# Nanobody variants against a CopG family transcriptional regulator

Target, a CopG family transcriptional regulator: MASAQQFNSPGCSCCEQYASYLRENITGDLSETVPDDIQAVKQEYGIPEDLQSCHTLVLTDYVVEGHVPVEVIARLLDENPPIDGVALPGMPSGTPGMGGEKDGSLSIYAIDGDKAGAEYTEV

Starting nanobody, numbered sequentially along the chain: QVQLVESGGGLVQPGGSLRLSCAASGFHFDNWYMNWVRQPPGKGLEWVSDINPNGNKETYADSVEGRFTIIRDNDKKMVYLQMTSLKTEDTAVYYCARGGHSDSGDYYYYYFDYEGQGTQVTVSS

Backbone model:
């Protein structure tokens, strides 16, 4: 991964833990920033309001919203689909950077212009 | 549209009880930590409590532990704050907020993405 930039909500410990998870599981540099207005960042990258999480990861070709496992990111990069990115809304228990255990399957959604809500995969 | 709507505040005497409610809509409520925060008169925001997405782990500020209980109902998209043994120091506007604050982490920071309009709790003799 040539470059990656993660935009965090202010004071967000789960955002920092997700960044640590990424650093342990990917090659390349990860930049973390707490922007002045994270909502403006999410608008810039077209993150639908109902799919938002506490942090936004920007890769060269994709945006990744939320606590998405690296195997989903790897699949995204390998398949190179014609979408803008993927989202795991919120901060579900048992996902990377979060404590606790997952309660059932979680939908990861495609970000594809105005087509919010289409499922990309489940984890 | 994300919405958080608080209710249940009021005037109560010291030692009394109140139950605050927060109705959530417009987002994946089951995927978020939910918080109660409060703003006492003339002071900044003070974190009160949070509850994890599954509803099985709660944390509390020291000042309210043992007196307040946070509860969520993911089917109804509701968060509650059951307050007992109220003190004059508990007088504040109470806000429901999504985001995270965890006493189980290394840091005690407030962050939240959205908060409601608040509900006033006044504890006075």
């Amino acid at each position: 991964m040539a470059s990656a930039q993660q935009f965090n909500s202010p004071g967000c410990s789960c955002c920092e833990q997700y960044a640590s998870y990424l650093r342990e599981n990917i090659t390349g540099d990860l930049s973390e920033t707490v922007p002045d207005d994270i909502q403006a960042v999410k608008q810039e990258y077209g993150i639908p309001e109902d799919l938002q999480s506490c942090h936004t990861l920007v890769l060269t070709d994709y945006v990744v919203e939320g606590h998405v496992p690296v195997e989903v990111i790897a699949r995204l990069l390998d398949e190179n689909p014609p979408i803008d990115g993927v989202a795991l809304p919120g901060m579900p228990s048992g996902t990377p950077g979060m404590g606790g255990e997952k309660d059932g399957s979680l939908s990861i959604y495609a970000i594809d212009g105005d087509k919010a809500g289409a499922e990309y995969t489940e984890v | 549209q994300v919405q958080l709507v608080e209710s249940g505040g009021g005037l109560v005497q010291p030692g009394g009880s109140l139950r605050l409610s927060c109705a959530a809509s417009g987002f994946h409520f089951d995927n978020w930590y939910m918080n109660w925060v409060r703003q006492p008169p003339g002071k900044g925001l003070e974190w009160v409590s949070d509850i994890n997405p599954n509803g099985n782990k709660e944390t509390y500020a020291d000042s309210v532990e043992g007196r307040f209980t946070i509860i969520r109902d993911n089917d109804k998209k509701m968060v509650y704050l059951q307050m007992t043994s109220l003190k004059t120091e508990d007088t504040a506007v109470y806000y429901c907020a999504r985001g995270g604050h965890s006493d189980s982490g290394d840091y005690y920071y407030y962050y939240f993405d959205y908060e409601g309009q608040g509900t006033q709790v006044t504890v006075s003799s």

All structures and binding effects here are model predictions, and experiments might show something different.

Variant 1. Given the change of binder glycine 100 to alanine, the variant is expected to bind better than the starting design, and it becomes the working design. Both residues only graze target Met91, so the contacts do not explain the gain. Alanine allows fewer backbone shapes than glycine and may steady the binder's loop.

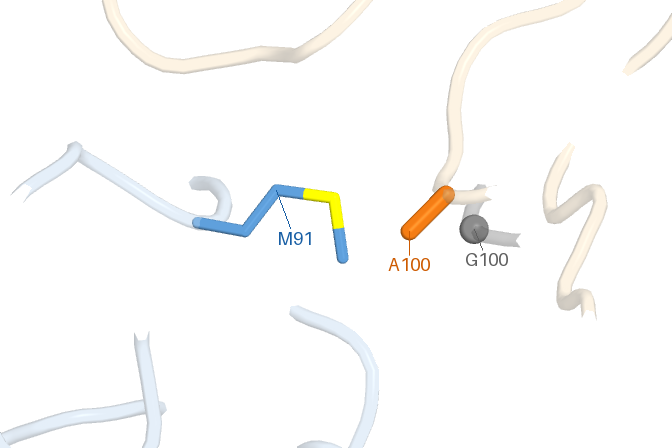
Glycine 100 to alanine beside target Met91, with the old residue in gray, the new one in orange and the target in blue. Each close-up shows one of several predicted models, with close polar atoms joined by dashes; the text goes by what most predictions agree on, which may be fewer bonds.

Variant 2. Due to the change of binder alanine 100 to leucine, the predicted interaction is severely undermined. Alanine lightly touches target Met91, whereas the leucine variant has no reliable modelled placement on the target. The position probably has room for a methyl group but not a large branched side chain, and Ala100 stays.

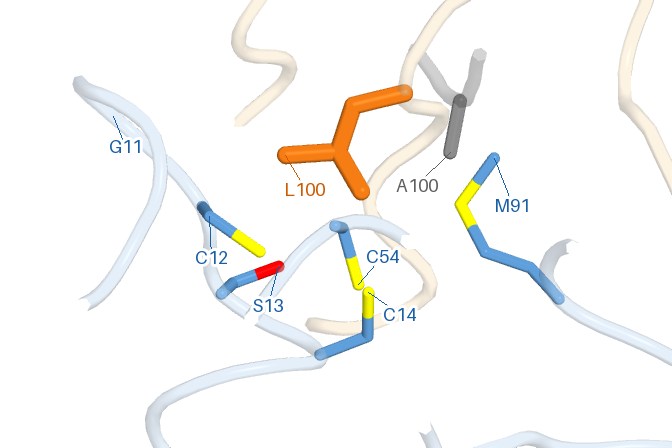
Alanine 100 to leucine, with target Gly11 through Cys14, Cys54 and Met91.

Variant 3. Bearing the change of aspartate 106 to tyrosine, the binder is predicted to bind far less strongly than the working design. Asp106 has no consistent partner on the target, yet the variant cannot be placed with confidence. The contacts offer no explanation, and the aspartate is kept.

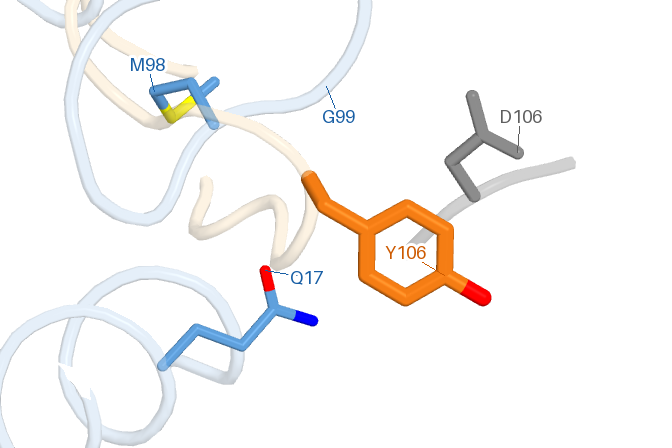
Aspartate 106 to tyrosine, with the variant overlaid on the earlier pose near target Gln17, Met98 and Gly99.

Variant 4. The change is binder histidine 28 to proline, and the computed verdict is strongly destabilizing for binding. His28 rests against target Pro89 and Tyr109, ring-shaped side chains that suit its flat imidazole. With proline, no dependable bound arrangement emerges, perhaps because that packing is lost or the backbone is distorted. His28 stays.

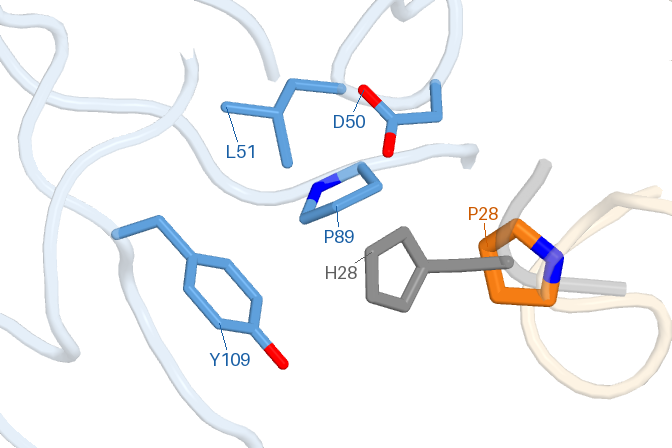
Histidine 28 to proline, with target Asp50, Leu51, Pro89 and Tyr109.

Variant 5. Assessed with asparagine 31 changed to arginine, the binder is predicted to underperform the working design by a wide margin. Asn31 hydrogen-bonds to the backbone of target Pro89 and lies against Pro89 and Pro92, while its own backbone bonds to that of target Met91. The arginine variant has no credible placement and is dropped. Its side chain is probably too long for such a close approach.

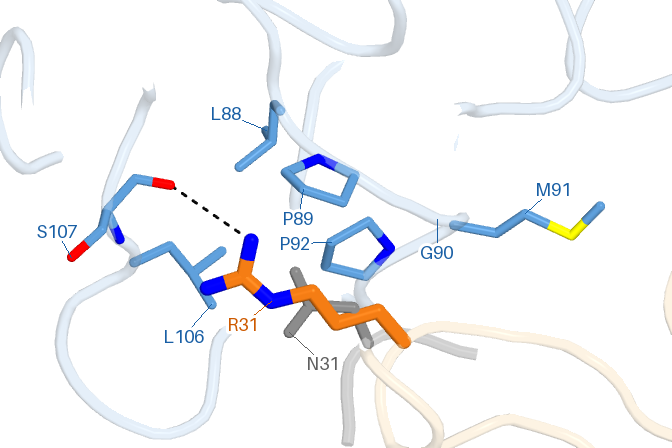
Asparagine 31 to arginine, with target Leu88 through Pro92, Leu106 and Ser107.

Variant 6. Under the binder changes glycine 26 to lysine, asparagine 31 to leucine and tyrosine 111 to isoleucine, predicted affinity goes down sharply. In the working design, Gly26 brushes target Asp50, Asn31 bonds to the target backbone and Tyr111 leans on target Ser9. The new complex is too uncertain to read, and no single change can be blamed. None is kept.

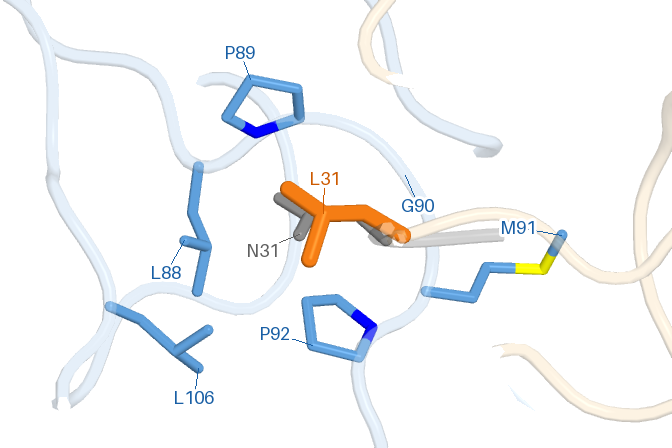
Asparagine 31 to leucine, with target Leu88 through Pro92 and Leu106.

Variant 7. Given the change of binder asparagine 31 to valine, the variant is expected to fall far short of the working design in binding. No trustworthy pose results, and Asn31 stays. Valine is small, so length is an unlikely cause. Its branched, nonpolar side chain cannot replace the hydrogen bond to target Pro89, which may account for the loss.

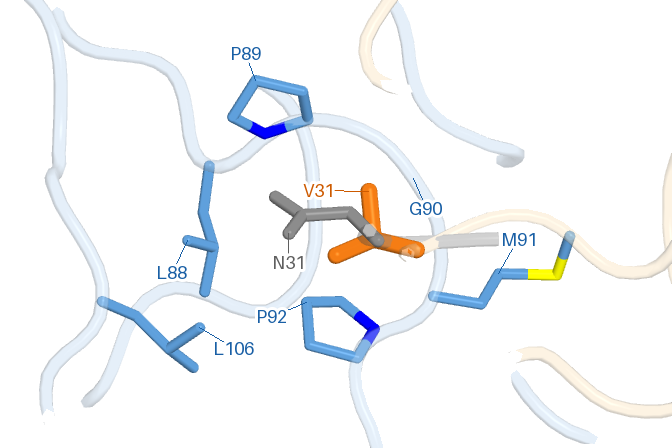
Asparagine 31 to valine, with target Leu88 through Pro92 and Leu106.

Variant 8. Due to the change of binder glycine 99 to aspartate, the modelled interaction is weakened, and the glycine is retained. Either residue makes only glancing contact with target Met91, which leaves the cause open. A charge may be costly beside this hydrophobic side chain, or the loop may need glycine's flexibility here.

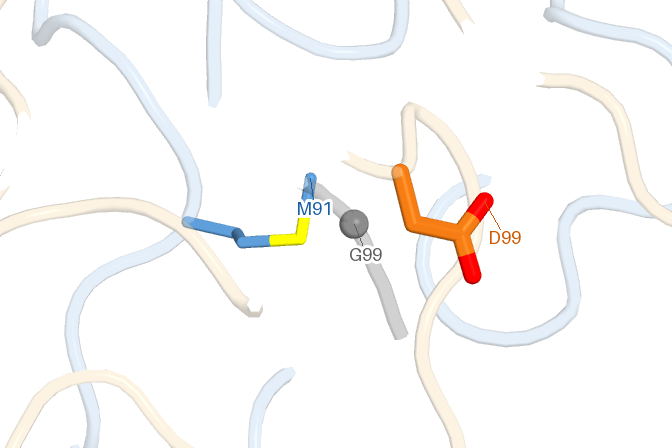
Glycine 99 to aspartate beside target Met91.

Variant 9. Bearing the change of tyrosine 33 to proline, the binder is predicted to bind more strongly, and it becomes the working design. Tyrosine lies against target Met91 and Met98, while proline reaches only Met91. The gain therefore comes despite a lost contact. Proline's compact ring may fit better beside Met91 or hold the binder's backbone in a favorable shape.

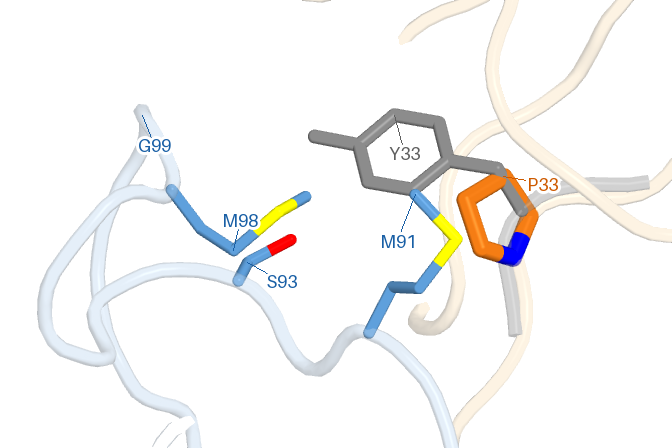
Tyrosine 33 to proline, with target Met91, Ser93, Met98 and Gly99.

Variant 10. The binder changes are alanine 100 to glycine, tyrosine 109 to aspartate and tyrosine 110 to glutamine, and the computed verdict is stabilizing for binding. All three enter the working design. Position 100 still grazes target Met91. Position 109 trades packing against target Cys12 for a light touch on target Gly11, which position 110, previously without a stable partner, now also brushes. Smaller polar residues may sit more easily by this target loop, though no change is isolated. Since alanine is preferred in variant 1, the return to glycine may contribute nothing to the gain.

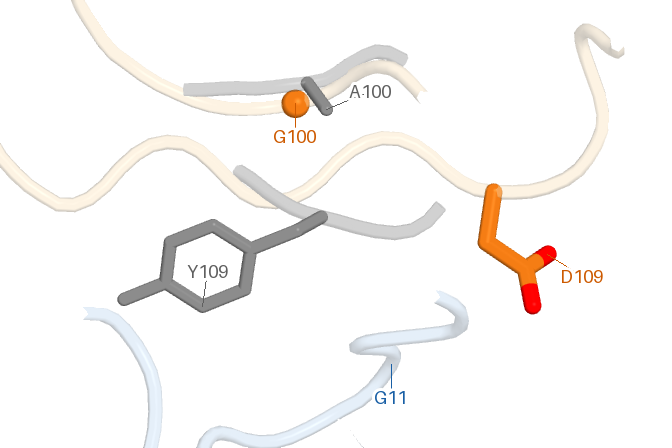
Tyrosine 109 to aspartate and alanine 100 to glycine, with target Gly11 and the earlier binder overlaid on the new pose.

Variant 11. Assessed with asparagine 31 changed to phenylalanine, the binder is expected to perform far below the working design. Asparagine's bonds to the backbone of target Pro89 and Met91 give way to a complex with no well-defined arrangement. The aromatic ring is probably too bulky and has no hydrogen-bond donor, so Asn31 stays.

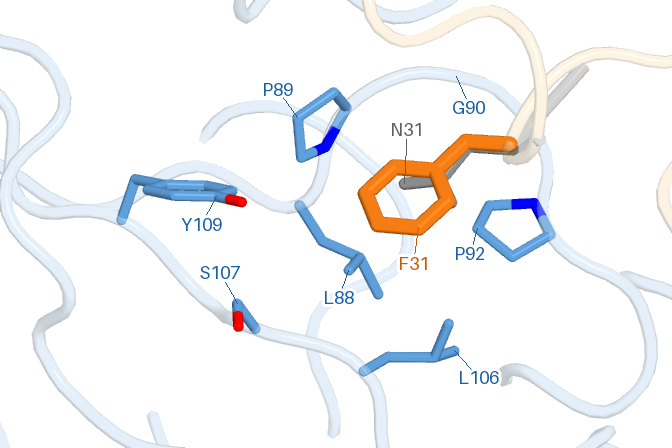
Asparagine 31 to phenylalanine, with target residues including Pro89, Pro92, Leu106 and Tyr109.

Variant 12. Under the binder changes asparagine 31 to threonine, serine 102 to alanine and aspartate 109 to alanine, predicted affinity goes down. Thr31 preserves the hydrogen bonds to target Pro89 and Met91 and the contact with Pro92, but no longer packs against Pro89. Position 102 has no lasting contact in either form, and Ala109 loses the touch on target Gly11. The preserved bonds may explain why the loss is milder than with the similarly shaped valine, although the changes cannot be separated. The variant is set aside.

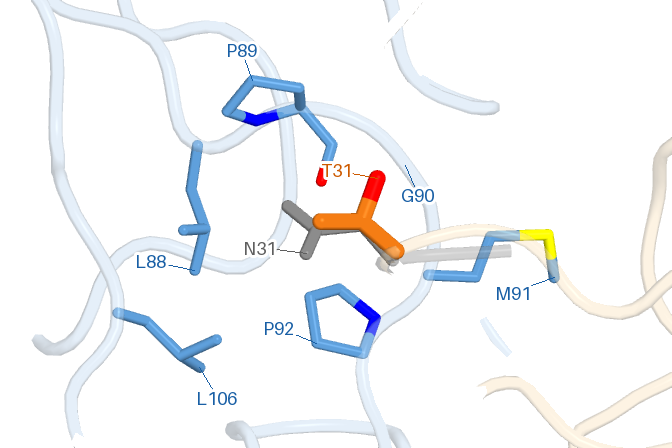
Asparagine 31 to threonine, with target Leu88 through Pro92 and Leu106.

Variant 13. Given the change of binder tyrosine 111 to arginine, the variant is expected to fall short of the working design in binding. Tyr111 hydrogen-bonds to target Ser9 and nestles against Ser9, Cys12 and Cys54. Arginine only skims target Gln39, and the binder shifts on the target. This uncharged patch appears to suit an aromatic ring with a hydroxyl better than a flexible, charged chain. Tyr111 stays.

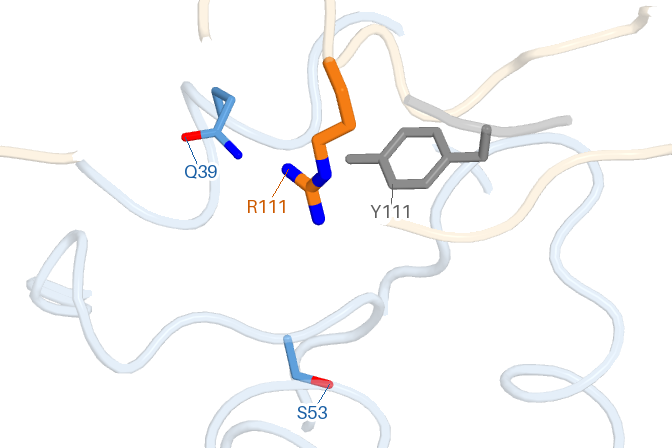
Tyrosine 111 to arginine, with target Gln39 and Ser53 and the earlier binder overlaid on the new pose.

Variant 14. Due to the change of binder proline 33 to leucine, the predicted interaction is undermined, and proline is kept. Both residues sit against target Met91, but with leucine, binder Tyr111 loses its hydrogen bond to target Ser9 and its packing against target Cys54. Position 33 thus seems to influence how another part of the binder is seated.

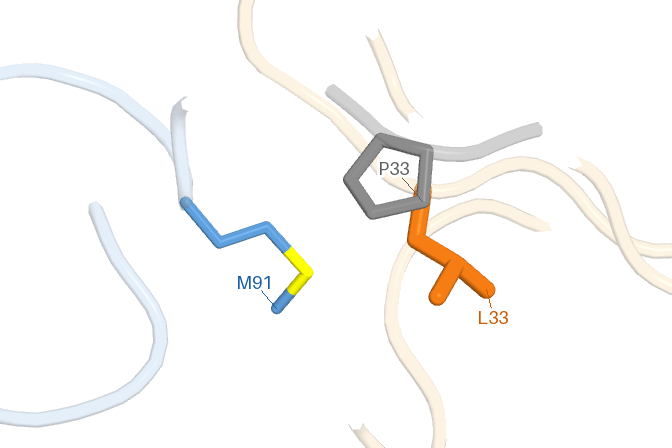
Proline 33 to leucine beside target Met91.

Variant 15. Bearing the changes phenylalanine 27 to tyrosine, tyrosine 111 to glutamine and tyrosine 114 to phenylalanine, the binder is predicted to bind much less strongly. Its pose moves, and position 27 loses a faint contact with target Asp50. Gln111 gives up target Ser9, Cys12 and Cys54 and merely brushes Pro10. Phe114 lacks a hydroxyl, and the hydrogen bond to target Glu49 disappears. Each loss may contribute, and the working design is unchanged.

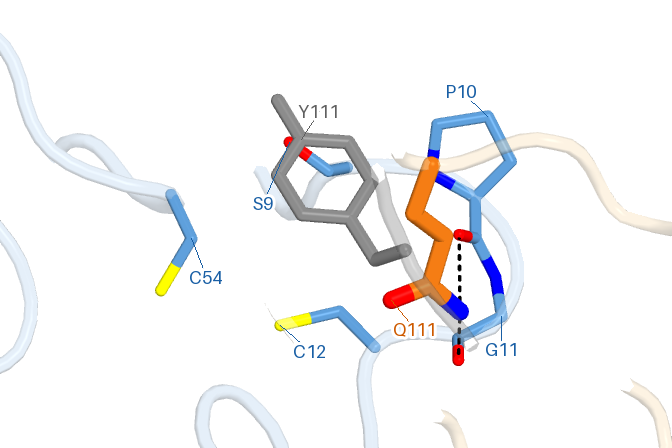
Tyrosine 111 to glutamine, with target Ser9 through Cys12 and Cys54.

Variant 16. For the binder changes phenylalanine 27 to glutamate, asparagine 31 to serine and tyrosine 114 to valine, the computed verdict is destabilizing for binding. Glu27 presses closer to target Asp50, potentially bringing like charges together. Ser31 retains only the backbone bond to target Met91. Target Glu49 loses its hydrogen bond with binder position 114 and its packing with binder Val2, while gaining a bond to the backbone of binder Gln1. The new contacts apparently fail to offset the losses, and none of the changes is kept.

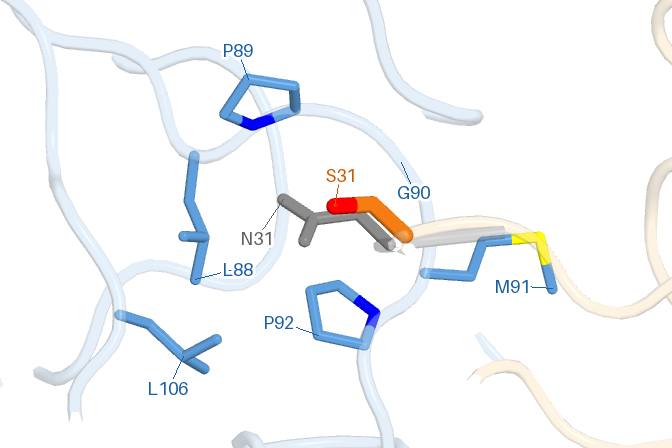
Asparagine 31 to serine, with target Leu88 through Pro92 and Leu106.

Variant 17. Assessed with the changes proline 33 to tyrosine, glutamine 110 to tyrosine and phenylalanine 112 to tyrosine, the binder is predicted to greatly underperform the working design. Beforehand, Pro33 rests on target Met91, Gln110 grazes target Gly11 and Phe112 has no regular target contact. The variant cannot be reliably positioned and is dropped. Losing proline plausibly contributes, in line with variants 9 and 14, but its share is unknown.

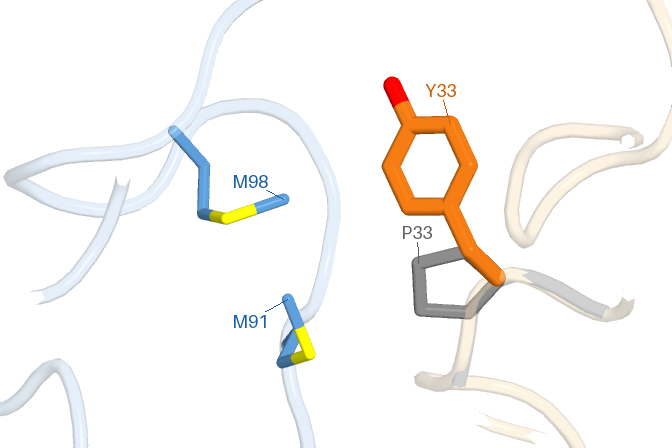
Proline 33 to tyrosine, with the variant overlaid on the earlier pose near target Met91 and Met98.

The best design overall is variant 10, which has a confidently modelled interface and is predicted to bind far better than the start. It carries tyrosine 33 to proline, tyrosine 109 to aspartate and tyrosine 110 to glutamine, with position 100 back at glycine.

Final sequence: QVQLVESGGGLVQPGGSLRLSCAASGFHFDNWPMNWVRQPPGKGLEWVSDINPNGNKETYADSVEGRFTIIRDNDKKMVYLQMTSLKTEDTAVYYCARGGHSDSGDYYDQYFDYEGQGTQVTVSS

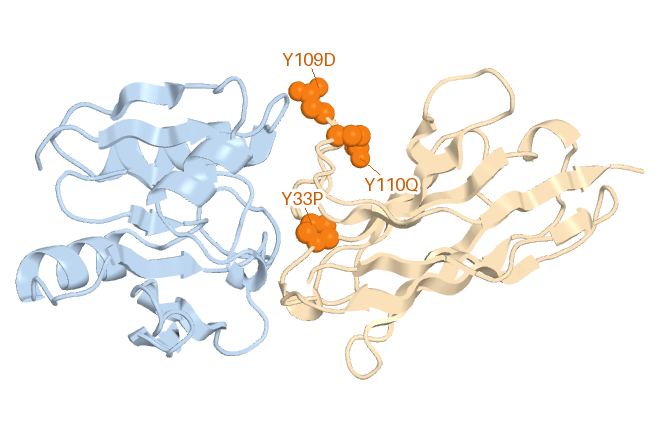
The whole final complex, with the target in pale blue, the binder in pale orange and side chains that differ from the start as orange spheres.

The predictions favor a binder that fits closely along the target loop from Pro89 to Pro92. Binder position 31 calls for a short side chain that can hydrogen-bond to the target backbone, with asparagine the best of those tried. Around it, the favored design sets the ring of His28 against target Pro89 and Tyr109, and a compact proline at 33 against target Met91. Elsewhere, the predictions prefer tyrosine at 111, for packing and hydrogen bonding at the patch of target Ser9, Cys12 and Cys54. Tyrosine at 114, which bonds to target Glu49, and smaller polar residues at 109 and 110 also appear favorable, though only on the evidence of combined changes.

The modelled interface also includes binder Val2 against target Glu49, binder Trp32 against target Ser53, Gly90 and Met91, and binder Pro53 against target Pro92. Binder Asp103 hydrogen-bonds to target Ser93 and lies along target Gly99 and Gly100. These binder positions are never varied, so their tolerance is unknown.

In the binder, the predictions disfavor bulky or nonpolar residues at 31, proline at 28, leucine or tyrosine at 33 and arginine at 111. They also disfavor aspartate at 99, leucine at 100 and tyrosine at 106, even though the residues these replace make little or no contact with the target.